Target, PolC-type DNA polymerase III from Mycobacteriaceae (possibly a single domain): MNFTTIDFETANPNYASVCAIGWTTVRDGRIEQQGSWLCRPPAGHRQFNSRNVQIHGISAATVAAEPTFEDRIPDLLALLSNGLPVIAHNAKFDMNVLRQALAACSRSHDVATHYCTMEWSRILLPELPKHRLPNVCEHYDIKLDNHHEAGSDALAAAKIALCLAETAEAATIAELDATATRRRYRRYG

Starting design, a 63-residue minibinder: MFSEEEKKEMKAFFYLYLVSNGILTPEGLTREEAFKHLRDFLLVFYEVDPNEMTDEQLEWYVQ

Co-folded model of the target and the binder:
């Protein structure tokens, strides 16, 4: 199992308003490194909405002395270019955020392969009524002490992917995805 | 299932989402465009499976 998980937090409902980036690298089925970066959102996207702040606890004051998202781009792109598939819990959100935050800085980056642990969980764990990060963590007894902190959420998503691979009896991310794809079509066929 | 108060808050947040992302402009949106964005919004921010909602349920949010 070789992959990278990512998680973004946003200051407001605009996808470009990134204020935190969390990540975990997994190599040979083991967590190799994990971390997070706080940042000031891109220029023009620096207003903090009270709902967003209530969810993740990051305010304008929290990031006032942090690097900008623009300053974090080189490290983020190096992470995303390490040759591993990119995984997120609710990946449509994170891929939208990545695309639009980079575009706000006149940049772009194509992620060759990405997957969603929430989508896999819906297919492989259909008995669960909800497939949010805490729900899947509870199912697998994964401790999630700081939900909505980007580093903690990215780490939890990595642990979920490993547990889903075990549930699917898959040795690789590609095998996990192929198994989930077969089960999706069997339910409708 | 969402309470009536929760649905009202979701509708207000959807409007802010449309405006802040440049989706809603003075030219407006067609009904079809609004439903497409609403499905994405509900999936992304509330983790609602868009394939399990009827057009009638979606209509409430865009009125």
């Amino acid at each position: 199992m070789n992959f990278t998980t990512i998680d973004f937090e946003t200051a407001n409902p605009n996808y470009a308003s990134v204020c935190a980036i969390g990540w975990t690298t997994v190599r040979d089925g083991r967590i190799e490194q994990q971390g997070s970066w706080l940042c000031r959102p891109p220029a023009g996207h620096r207003q903090f909405n009270s709902r967003n702040v209530q969810i993740h606890g990051i305010s304008a004051a929290t990031v006032a002395a942090e690097p900008t998202f623009e300053d974090r781009i080189p490290d983020l792109l190096a992470l995303l270019s390490n040759g591993l598939p990119v995984i997120a819990h609710n990946a449509k959100f994170d891929m939208n955020v990545l695309r639009q935050a980079l575009a706000a800085c006149s940049r772009s980056h194509d992620v060759a392969t990405h997957y969603c642990t929430m989508e896999w969980s819906r297919i492989l764990l259909p008995e669960l009524p909800k497939h949010r990060l805490p729900n899947v963590c509870e199912h697998y007894d994964i401790k999630l002490d700081n939900h909505h902190e980007a580093g903690s959420d990215a780490l939890a998503a990595a642990k979920i992917a490993l547990c889903l691979a075990e549930t699917a009896e898959a040795a690789t991310i590609a095998e996990l995805d192929a198994t989930a794809t077969r089960r999706r079509y069997r339910r409708y066929g | 299932m969402f309470s009536e108060e929760e649905k009202k808050e979701m509708k207000a947040f959807f409007y802010l989402y449309l405006v802040s992302n440049g989706i809603l402009t003075p030219e407006g949106l067609t009904r079809e465009e609004a439903f497409k964005h609403l499905r994405d919004f509900l999936l992304v921010f509330y983790e609602v499976d868009p394939n399990e909602m009827t057009d009638e349920q979606l209509e409430w949010y865009v009125q």

All structures and binding outcomes here come from computation, and none has been measured.

The binder's first helix lies along a target loop containing P13, N14 and Y15, and also reaches target R51. Its second helix meets the target's helical K92 and F93, and the binder loop that follows faces target M118, R122 and R132. The site thus mixes rings, exposed backbone and positive charge.

Trial 1 makes the replacement L43→V, and the calculation is indifferent. The leucine, in the binder's second helix, only grazes target N90, K92, M118 and R122, while the shorter valine grazes just N90. There is probably little packing to lose, and the starting design remains the running best.

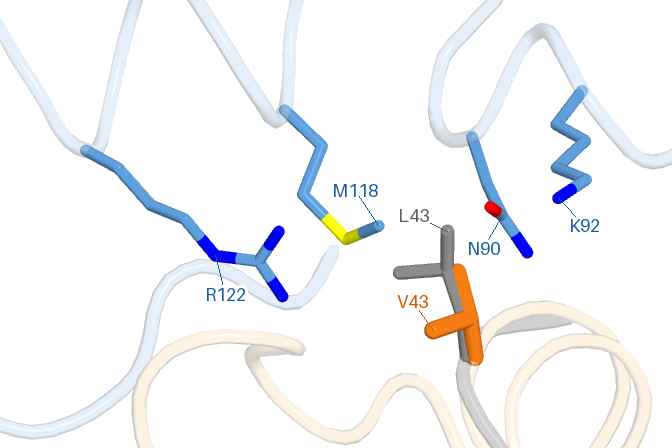
L43→V, with the old side chain in gray, the new one in orange, and target N90, K92, M118 and R122 in blue. These views use one predicted model apiece and draw its polar contacts as dashes; only those that persist from model to model count as bonds in the text.

Trial 2 combines F13→T, Y17→H and D40→S, and is disfavored. In the running best, binder F13 rests against target P13 and R51, binder Y17 packs and hydrogen-bonds with target Y15, and binder D40 forms a salt bridge with target K92. The replacements shrink the nonpolar surface and remove a charge, but the variant has no reliable pose and the blame cannot be divided.

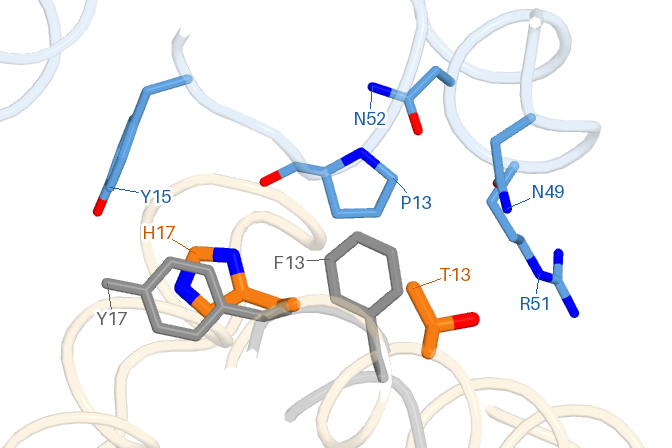
Y17→H and F13→T near target P13, Y15, N49, R51 and N52.

In trial 3, E47→Q is neither favored nor disfavored. This binder loop residue keeps its packing against target M118 and R132 and its backbone hydrogen bond to target R122, while the salt bridge to R132 becomes a hydrogen bond. Binder N21 also stops packing against target N14. The charge at position 47 seems dispensable here, and the replacement is not kept.

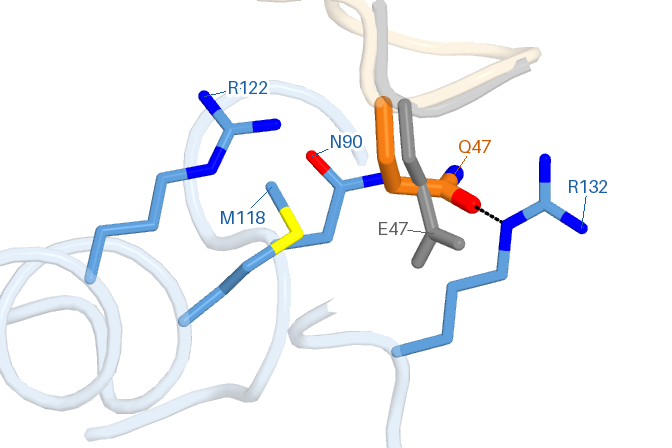
E47→Q among target N90, M118, R122 and R132.

Trial 4 brings Y17→F, N21→S and D40→E, which the calculation strongly disfavors. Binder N21, in the first helix, normally hydrogen-bonds to the backbone of target P13 and Y15 and leans on target N14. Serine may be too short for that, but the binder also loses its Y17 hydroxyl and lengthens the acid facing target K92. With no dependable pose, the cause stays open.

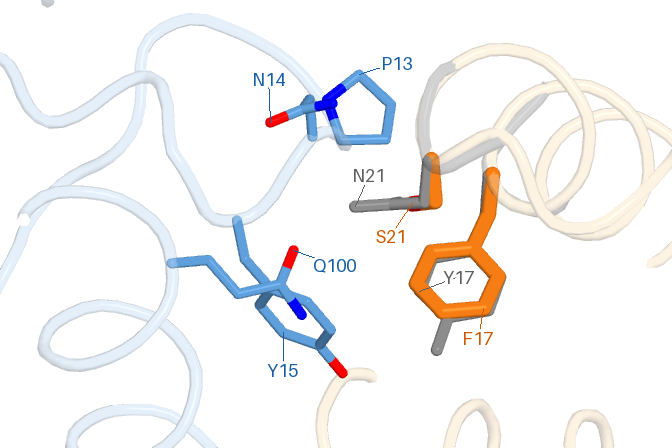
N21→S and Y17→F laid onto the earlier design's pose, beside target P13, N14, Y15 and Q100.

Trial 5, with L16→M, N21→Y and D49→L, is strongly disfavored. It alters the leucine lying on target P13, the asparagine bonded to the target backbone, and a loop aspartate that only brushes target R122. The variant cannot be placed with confidence, and this trial alone does not separate the effects.

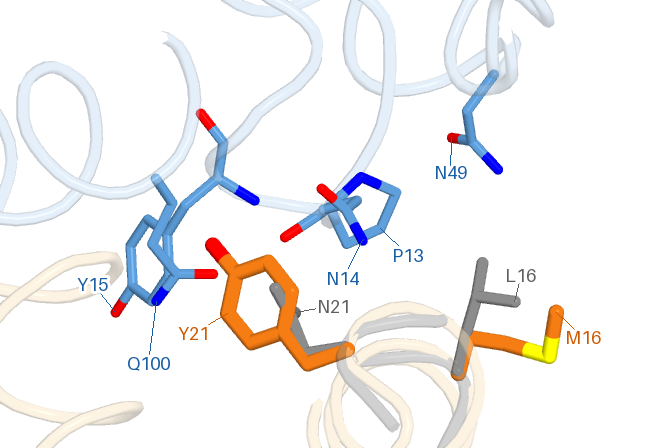
N21→Y and L16→M laid onto the earlier design's pose, with target P13, N14, Y15, N49 and Q100.

Trial 6 makes N21→Y alone, and the calculation strongly disfavors it. No convincing pose emerges, so this replacement suffices for a loss like the previous one. A bulky phenol presumably cannot reproduce the hydrogen bonds of a compact amide, which can both donate to and accept from a peptide backbone.

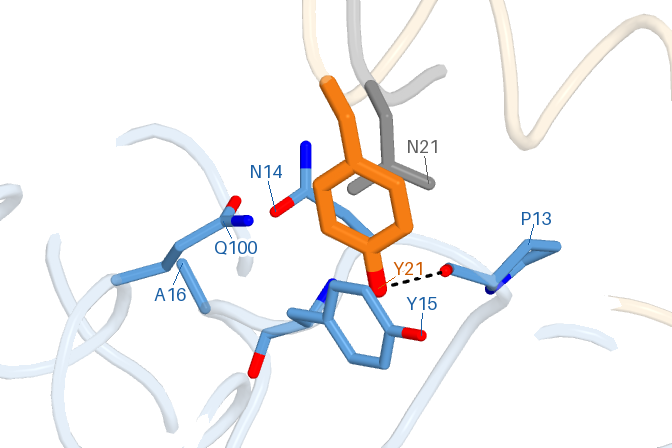
N21→Y beside target P13, N14, Y15, A16 and Q100.

F45→N, in trial 7, is disfavored. The binder's phenylalanine extends from the second helix to target Y15 and F93. A small polar side chain is probably a poor partner for those rings, though the variant's placement is too uncertain to inspect.

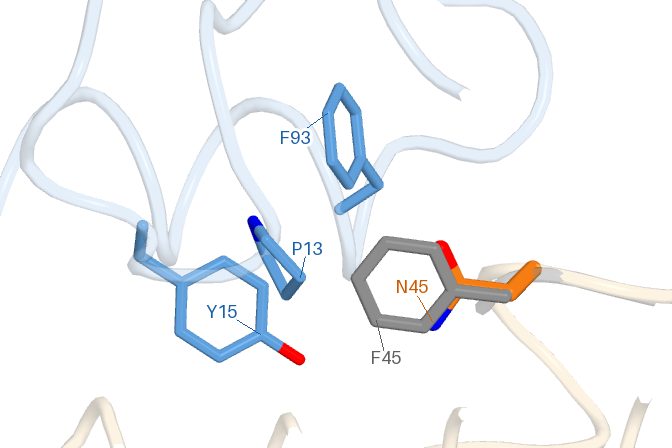
F45→N laid onto the earlier design's pose, near target P13, Y15 and F93.

Trial 8 introduces N21→K and is strongly disfavored, leaving no trustworthy pose. Lysine's side chain can donate hydrogen bonds but cannot accept them, and it is long and charged. Polarity alone is apparently not enough at the target's P13–Y15 backbone.

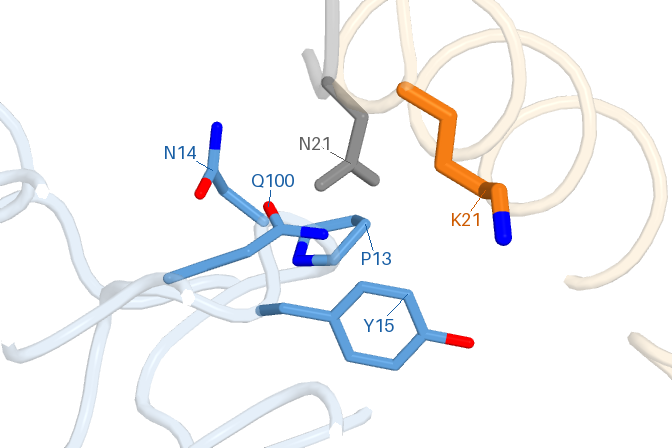
N21→K with target P13, N14, Y15 and Q100.

Trial 9 is S20→N, which the calculation disfavors. Binder S20, in the first helix, hydrogen-bonds through its backbone to target N14. Asparagine could in principle keep that bond, so crowding by the larger side chain is a plausible cause, with no reliable pose to confirm it.

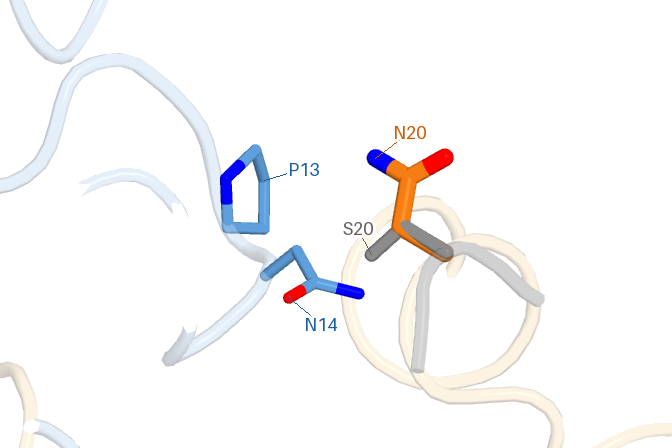
S20→N next to target P13 and N14.

With L16→M in trial 10, the calculation shows no real preference. Leucine's packing against target P13 gives way to glancing contact with target P13 and N49. The position seems to tolerate another flexible hydrophobic residue, and the running best keeps leucine.

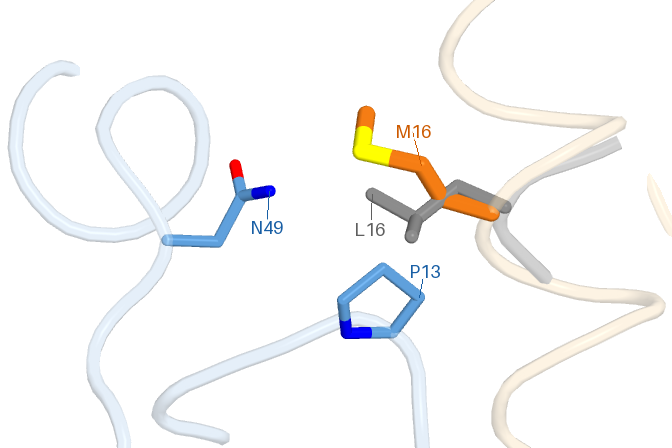
L16→M near target P13 and N49.

Trial 11 makes F13→V and comes out disfavored. The binder's ring spans target P13 and R51, offering a flat face that suits both proline and arginine. Valine probably lacks the reach and is also less comfortable in a helix, but the variant's pose is unresolved.

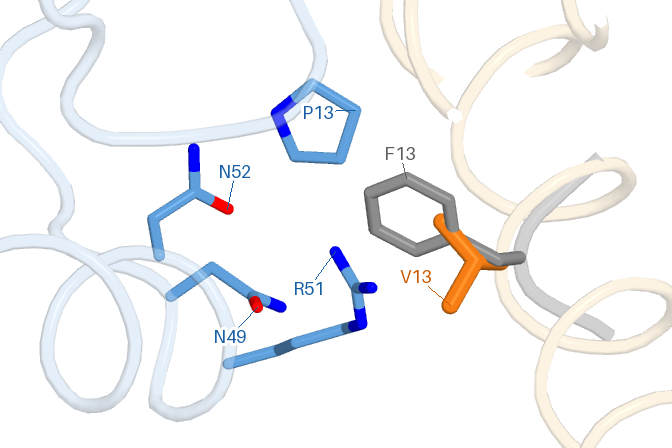
F13→V with target P13, N49, R51 and N52.

D49→F in trial 12 comes out about level. The ring settles against target R122, which the aspartate hardly reached, and binder S20 gains packing with target P13. The added contact brings no clear predicted benefit, so the aspartate stays.

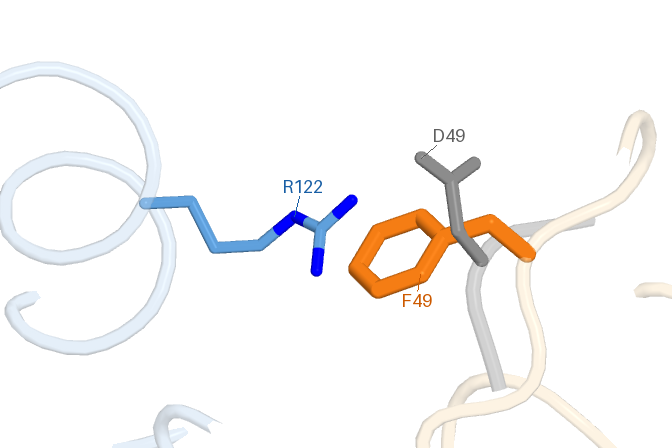
D49→F beside target R122.

In trial 13, N21→V is strongly disfavored by the calculation. Valine is near asparagine in size but has no side-chain group to bond with the target backbone, and no credible pose results. Together with tyrosine and lysine, it points to the amide as the likely requirement.

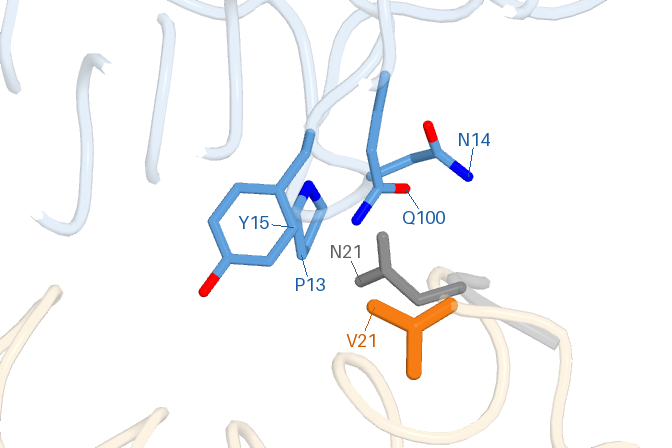
N21→V laid onto the earlier design's pose, alongside target P13, N14, Y15 and Q100.

Trial 14 reverses a charge with E47→K, and the calculation favors it. Lysine still lies against target R132 but loses the salt bridge, along with the contacts to target M118 and R122. The first helix gains packing: binder F13 with target N49, binder Y17 with target P13, and binder N21 with target Y15. Meanwhile binder V44 lets go of target N90 and K92, and binder F45 leaves target F93.

The local contacts do not explain why a lysine beside an arginine should help, though a shift toward the first helix may contribute. This variant becomes the running best.

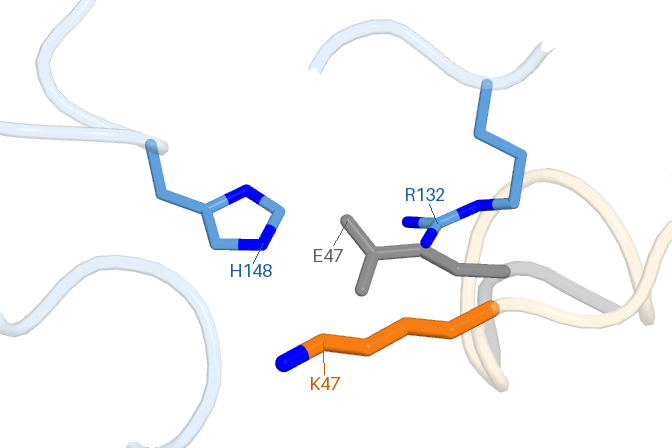
E47→K with the old binder laid onto the new pose, near target R132 and H148.

Trial 15 adds D49→E, which is favored. In the running best, binder D49 now forms a salt bridge with target R122. Glutamate preserves it, packs against target K130 and hydrogen-bonds to the backbone of target H131, although binder E52 loses its packing with K130. The extra methylene probably lets the acid reach more partners, and E49 is carried forward with K47.

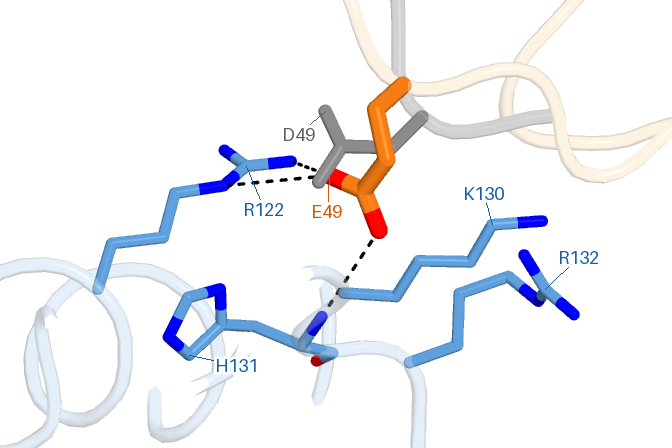
D49→E among target R122, K130, H131 and R132.

Trial 16, P50→Y, leaves the prediction essentially unchanged. Tyrosine in the binder loop lies against target R122, where proline made only marginal contact. As with phenylalanine at position 49, a ring on this arginine seems to add little, and proline is retained.

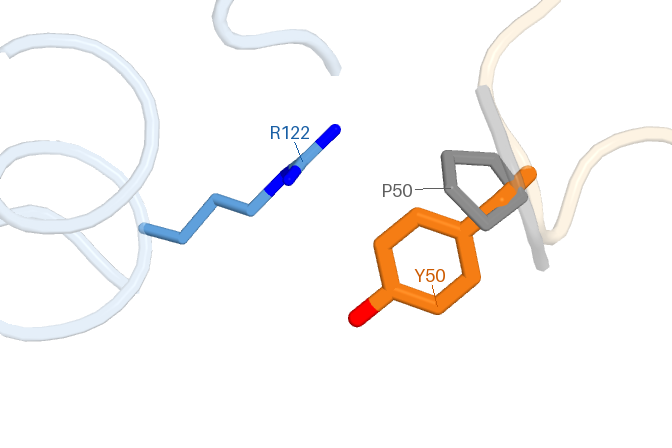
P50→Y next to target R122.

Trial 17 combines Y17→F, K36→S and K47→E, and the calculation favors the set. Binder F17 keeps the packing against target P13 and Y15 without tyrosine's hydrogen bond. In the second helix, serine removes a positive charge close to target K92, plausibly easing repulsion. The restored binder E47 forms a salt bridge with target R132 and a hydrogen bond to target H148, a partner it lacked at the start.

All three replacements are kept, but none can be credited individually. In particular, the result does not show that glutamate now beats lysine at position 47.

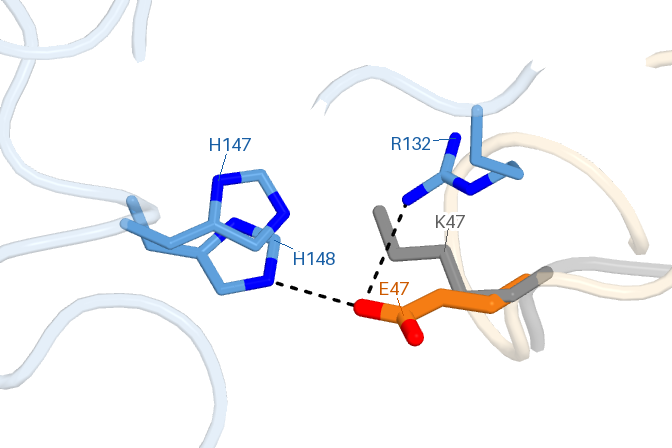
K47→E with target R132, H147 and H148.

The overall best is the design from trial 17, which differs from the start by Y17→F, K36→S and D49→E. The calculation strongly favors it over the starting design and predicts its interface with confidence.

Final design: MFSEEEKKEMKAFFYLFLVSNGILTPEGLTREEAFSHLRDFLLVFYEVEPNEMTDEQLEWYVQ

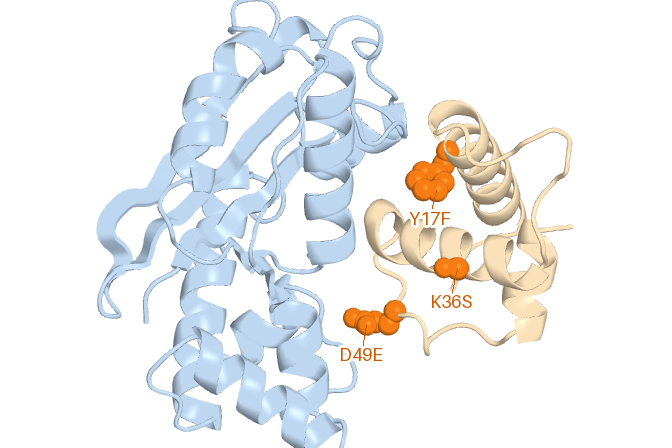
The whole final complex, with the target in pale blue, the binder in pale orange, and side chains that differ from the start as orange spheres.

Against this target, the predictions above all favor a close fit to its P13–Y15 loop. That means asparagine at binder position 21 to bond with the backbone, a small serine at 20, and a large ring at 13. Binder position 17 packs with either phenylalanine or tyrosine, and 16 accepts leucine or methionine.

On the second helix, the favored design has an acid at 40 facing target K92, a neutral residue at 36, and hydrophobic residues at 43 to 45. Phenylalanine is preferred over asparagine at 45 in the starting pose, and ends up against target I55. In the binder loop, glutamate at 49 has the clearest support, reaching target R122, K130 and the neighboring backbone. Binder E47 and E52 pair with target R132 and K130 respectively, although position 47 does not demand an acid.

The predictions argue against replacing binder N21, enlarging S20, or trading F13 or F45 for small side chains, and they show no clear reward for adding aromatic rings against target R122.